The binder covers a mostly helical surface on a DUF2624 domain-containing protein from Bacillaceae, where hydrophobic side chains lie among lysines, tyrosines and glutamines.

The target sequence is: MKIVQQIVNKKVNNITPKELLKYSKQYNIPITDQQAHTLVSVIRQQPVNIYNLEERRNLIKQIAQVTDRETARRVNELFQQLM

The starting design, a 94-residue minibinder, is: SDEMIEELEELLRKIVRSPPEEAEYYFFQFVFAYGRIKRRIRRARRGGAGGEGEEEAEELERALERFSRRNARALEDVARRLEEAEEEEEEEED

The two are predicted to dock like this:
């Protein structure tokens, strides 16, 4: 279903820092407020299709750089559940 | 197989009937359930011997296609609702 992928990508690419912090608490992947703002800026400059492997891997690398390897690993696990 | 599709239908109903914050939560549960079906299809194609895996995969794909057609308007309405909720949040935050 392409419509489901479109909704998910749109949500990721238009995420706000407030929403990102909400999801981090909901899925127990803690990040700081500053990390949330930095990640949103990264996504805004380079929108992603998380269903594209290369683009998804690049995003995960950037998350690791902004936060840490364990946080990035947990986000990757969450993304894998969407696939 | 029918149970997996029934789960999608139940989650879609919860999205439609819930207030915006709960609807978003159920939407992600729906996406996770949809992902489980897709992974089941891929596993069936890799692991099937004598065509049983391919038959299971085709049945699930057809069931997903029927689900998608049956619920096309509901899915489009969900997309619109989630977009409108996002726009309202942006306006309040300034």
């Amino acid at each position: 279903m392409k419509i489901v992928q479109q909704i998910v990508n749109k949500k990721v690419n238009n995420i706000t820092p407030k929403e990102l912090l909400k999801y981090s608490k909901q899925y127990n992947i803690p990040i700081t407020d500053q990390q949330a703002h930095t990640l949103v800026s990264v996504i805004r400059q380079q929108p992603v299709n998380i269903y594209n492997l290369e683009e998804r891997r690049n995003l995960i690398k950037q998350i690791a750089q902004v936060t840490d390897r364990e946080t990035a690993r947990r986000v990757n696990e969450l993304f894998q559940q969407l696939m | 197989s029918d149970e997996m599709i029934e789960e999608l239908e139940e989650l879609l109903r919860k999205i439609v009937r819930s207030p915006p914050e709960e609807a978003e939560y159920y939407f992600f549960q729906f996406v996770f359930a949809y992902g489980r079906i897709k992974r089941r299809i891929r596993r069936a194609r890799r692991g099937g011997a004598g065509g049983e895996g391919e038959e299971e995969a085709e049945e699930l794909e057809r069931a997903l296609e029927r689900f998608s057609r049956r619920n096309a308007r509901a899915l489009e309405d969900v997309a619109r609702r989630l977009e409108e909720a996002e726009e309202e949040e942006e306006e309040e935050e300034d």

All structures and binding outcomes here are computed, and none has been measured. Each trial mutates the working design, the best binder so far, and is compared with it.

If F30L, E83F and E93A are made, would you expect a stronger or weaker binder? Weaker, in the prediction. On the binder's third helix, F83 lies against target I7 and K10 but cannot keep glutamate's salt bridge to K10. On the second helix, L30 loses target M1, while loop position 93 has no steady contact either way. The lost charge pairing may be part of the cost.

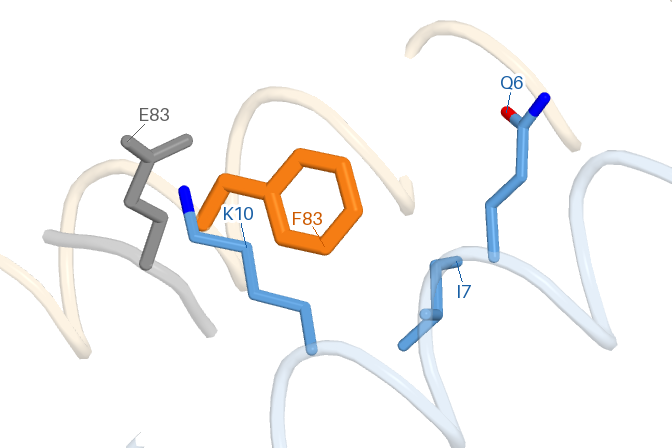
E83F is shown with the old side chain gray, the new one orange, and target Q6, I7 and K10 blue. These views use one predicted model apiece and draw its polar contacts as dashes; some don't hold up in repeat predictions, and the text doesn't count them.

Are F32M, F67H and S68P harmful or helpful to the modelled complex? Very harmful. F32 rests against target Y27, L78, Q81 and L82, a patch that methionine only grazes. Binder positions 67 and 68 both let go of target M1, and proline may also distort the third helix.

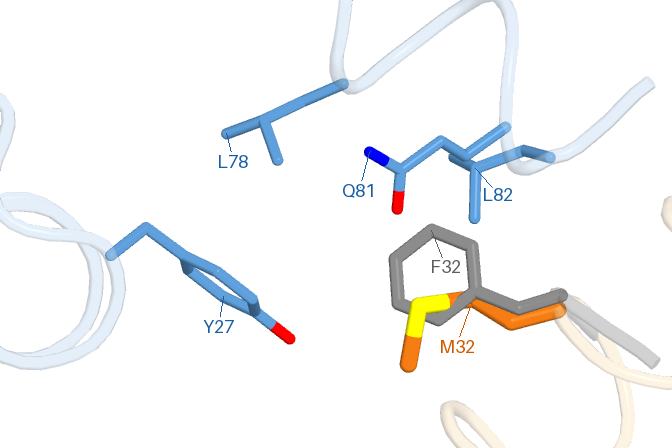
F32M is shown with target Y27, L78, Q81 and L82.

True or false: E24Q, R42M and L82M together would outperform the working design. False, predicted binding is far weaker. Q24 keeps a hydrogen bond to target Y23 but loses the salt bridges to K11 and K22. M42 gives up a hydrogen bond to the target's M83 backbone. Closer packing of binder M82 against target I7 apparently cannot compensate.

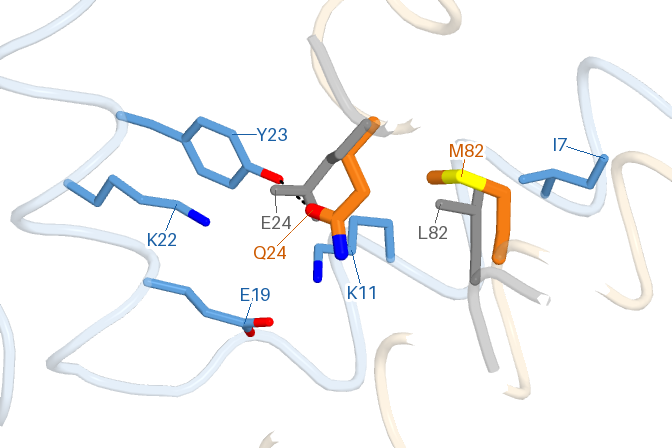
E24Q and L82M are shown with target I7, K11, E19, K22 and Y23.

Do S68W, L75F and E86R bring a gain in affinity? No, predicted affinity is about the same. Both new rings reach target I3 and V4. R86 pairs with target E19 and bonds to the N14 backbone, but sits near the positive K11. With some second-helix packing also lost, gains and costs may cancel, and the starting design stays.

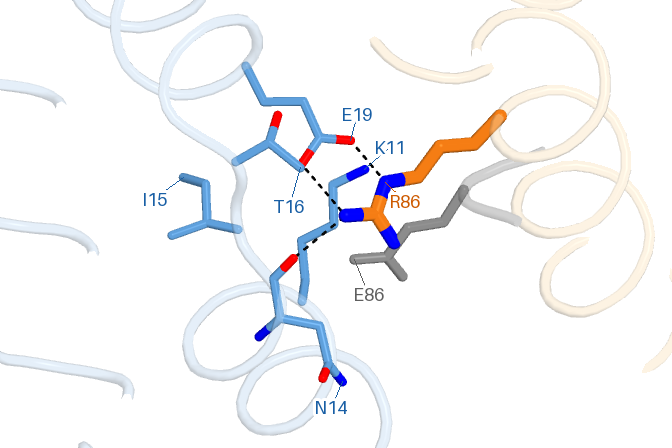
E86R is shown with target K11, N14 and E19.

Would F32W, R42V and E89Y make a stronger or weaker binder? Much weaker, as modelled. W32 retains target Q81 and L82 but loses Y27 and L78, and V42 cannot make arginine's bond to the target's M83 backbone. In the binder's tail, Y89 meets target T16 and removes a negative charge near E19, seemingly too small a benefit.

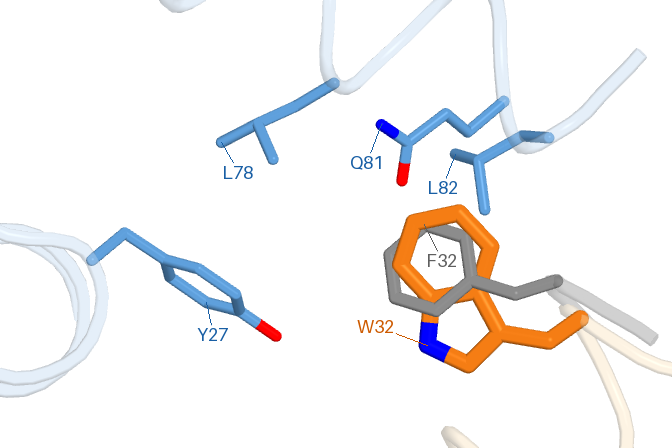
F32W is shown beside target Y27, L78, Q81 and L82.

Do E21Y, F28M and F32Y help or harm the complex? They are predicted to harm it. M28 leaves target K11 and only brushes Y27 and L82. Y32 adds a hydrogen bond to target Y27 but loses L78, and binder position 21 remains without a steady partner. Methionine may fill position 28 less well than a broad ring.

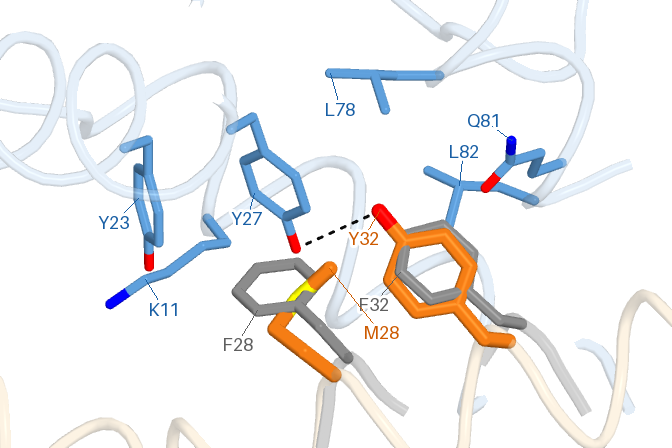
F32Y and F28M are shown with target K11, Y23, Y27, L78, Q81 and L82.

True or false: a variant with F28L, S68D and R73E would beat the working design. False, it is expected to bind less well. L28 trades target K11 for Y27, D68 stays at target M1 and bonds to its backbone, and position 73 makes no lasting contact before or after. Losing the ring at 28 is again a plausible cost, though it is not isolated.

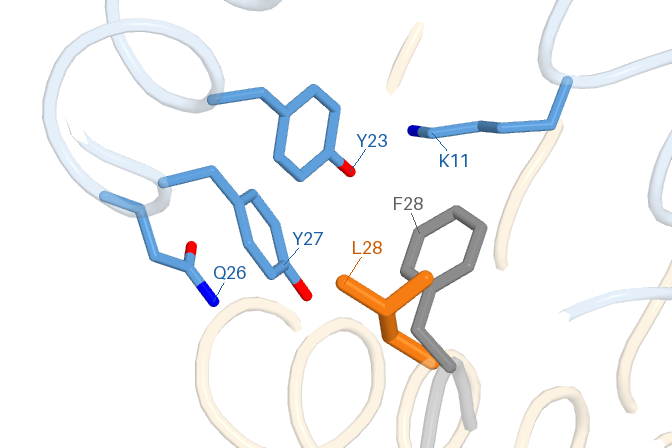
F28L is shown with target K11, Y23, Q26 and Y27.

Are F32W, S68M and E86Q a gain-of-affinity combination? No, computed affinity falls. Q86 gains hydrogen bonds to target E19 and the backbone of K11 and N14. However, W32 loses target L78, M68 only skims the target's first residues, and binder R39 loses part of its hold on target Q80 and Q81. New bonds in one place apparently need not repay looser contact elsewhere.

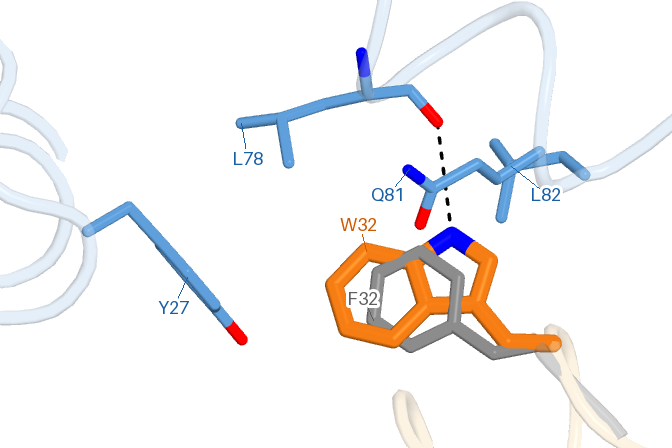
F32W is shown among target Y27, L78, Q81 and L82.

With F28H, R39Q and E83W, would you call the binder stronger or weaker? Far weaker, by prediction. Q39 still bonds to the target's Q80 backbone but no longer reaches Q81, and W83 touches target K10 without a salt bridge. H28 moves from target K11 to Y23 and Y27. Removing the two charged side chains plausibly contributes to the drop.

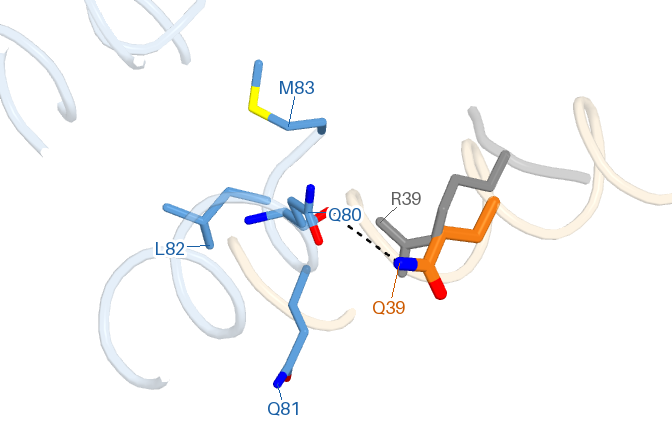
R39Q is shown with target Q80, Q81, L82 and M83.

Are E65D, S68E and E93D harmful or helpful? Helpful in the model, and all three enter the working design. Where serine touches target M1, E68 lies along K2, I3 and V4 and hydrogen-bonds to the backbone of the last two. Glutamate may cap the start of this target helix, reaching amide groups that the shorter aspartate misses. Previously unengaged, position 65 now forms a salt bridge with target K2, and 93 grazes target K18.

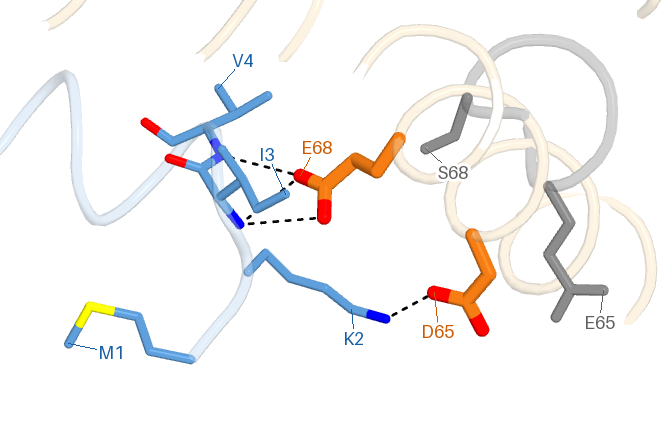
S68E and E65D are shown with target M1, K2, I3 and V4.

True or false: adding F28W, V31A and K38L would improve on this working design. True, predicted binding improves, and all three are carried forward. F28, by now resting on target Y23, becomes a tryptophan that spans K11, Y23 and L82 and hydrogen-bonds to Y23. A31 draws back from target V8 and L82, perhaps making room for the larger ring. L38 settles against target Y51 and M83, where lysine makes only glancing contacts.

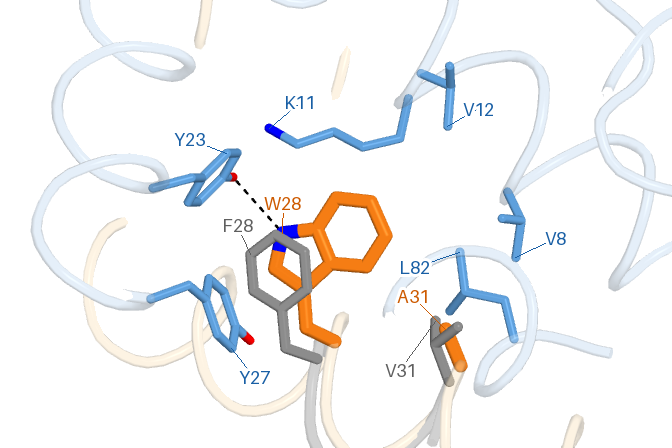
F28W and V31A are shown with target V8, K11, Y23 and L82.

Do R36H, L75W and E83V raise affinity? No, they lower predicted affinity, and the binder shifts on the target. W75 meets the same target I3, V4 and I7 as leucine, and H36 gains only a faint touch on target Q81. V83 contacts target K10 and N14 but, like the other uncharged replacements here, forfeits the salt bridge.

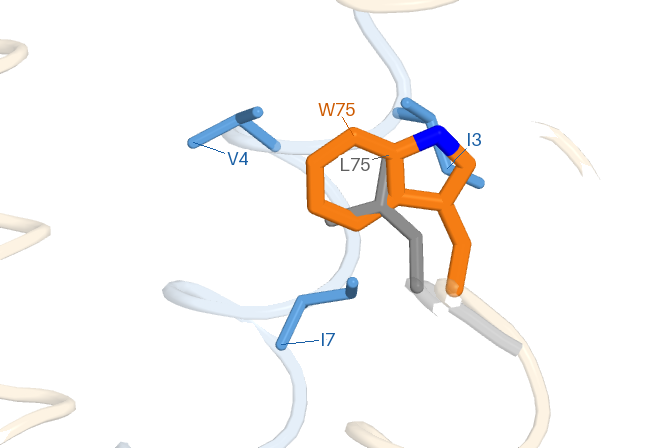
L75W is shown with target I3, V4 and I7.

If Y34H, E83D and E92A are made, is the binder stronger or weaker? Neither, the prediction is comparable, and the mutations are not kept. H34 holds target V4 but loses Q5 and Y51, while position 92 stays unengaged. D83 preserves the salt bridge to target K10, suggesting that charge matters more than length there.

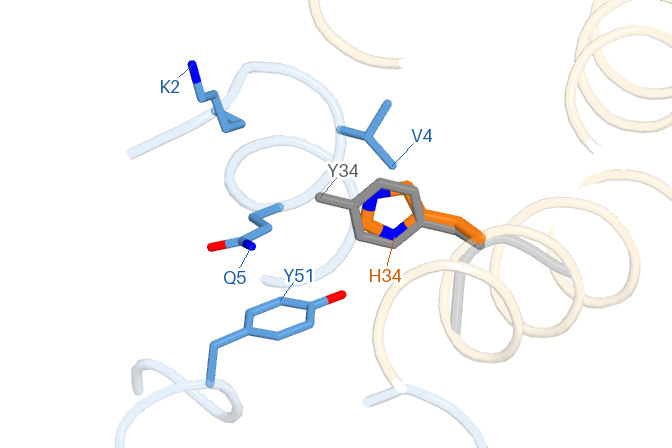
Y34H is shown with target K2, V4, Q5 and Y51.

Would F32H, D65E and E89D help or harm the complex? Neither, they are roughly neutral in the model, so the working design stands. H32 covers target Q81 and L82 just as F32 now does, and D89 remains loosely near target E19. E65 loses the salt bridge to target K2, which hints that this pairing is dispensable.

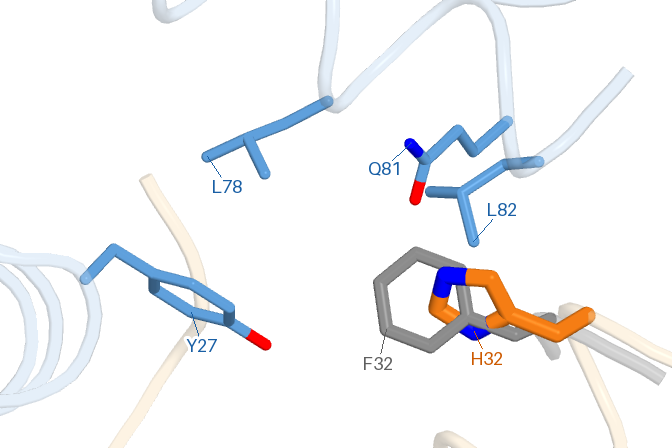
F32H is shown with target Y27, L78, Q81 and L82.

True or false: E24V, Y34M and D65E would outperform the working design. False, they fall far short in predicted binding. V24 loses the salt bridges to target K11 and K22 and the hydrogen bond to Y23. M34 gives up target Q5 and Y51, and E65 releases target K2. Since similar losses at 34 and 65 are tolerated in earlier trials, E24V is the likeliest cause.

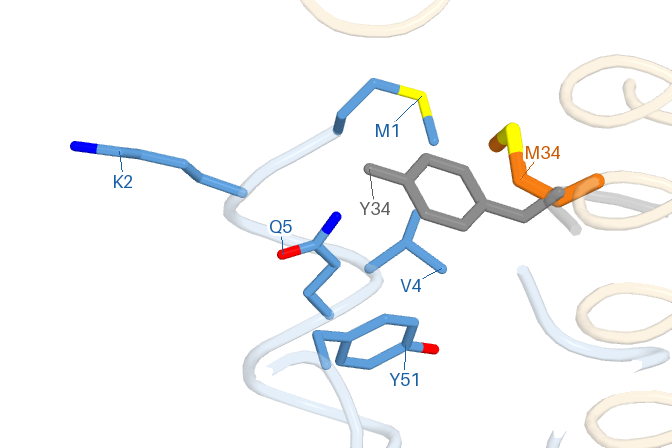
Y34M is shown with target M1, V4, Q5 and Y51.

Do E68S, L75F and E89A yield a gain in affinity? No, modelled affinity drops sharply. S68 returns to target M1, abandoning the backbone bonds to I3 and V4. F75 exchanges target I7 for M1, and A89, shedding a charge near target E19, just brushes K18. The result supports a role for E68, although the other mutations may share responsibility.

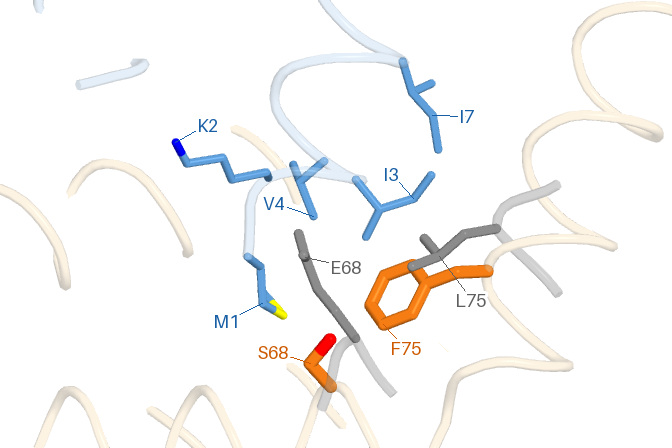
L75F and E68S are shown with target M1, K2, I3, V4 and I7.

The best design overall carries F28W, V31A, K38L, E65D, S68E and E93D. Its interface is modelled with confidence, and it is predicted to bind far better than the starting design.

Its sequence is: SDEMIEELEELLRKIVRSPPEEAEYYFWQFAFAYGRILRRIRRARRGGAGGEGEEEAEELERALDRFERRNARALEDVARRLEEAEEEEEEEDD

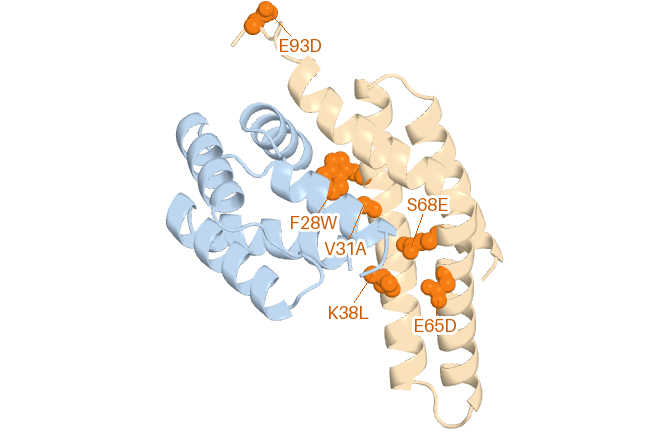
The whole final complex is shown with the target pale blue, the binder pale orange, and side chains that differ from the start as orange spheres.

Because the mutations come in groups, each position's role is an inference. The predictions favor acidic binder residues facing the target's lysines: glutamate at 24 for K11 and K22, and either acid at 83 for K10. They also favor side chains that bond to the target's backbone near its ends, with E68 at target I3 and V4, R39 at target Q80 and Q81, and R42 at target M83.

For packing, they favor tryptophan at binder position 28 together with alanine at 31 and leucine at 38. Binder F27 and L75 cover the hydrophobic face of the target's first helix, and a modest ring at 32 suits target Q81 and L82. Histidine appears tolerated at 32 or 34. The predictions argue against removing the charges at 24, 39, 42 or 83, shrinking the side chain at 28, or expecting extra bulk at 32 or 75 to help.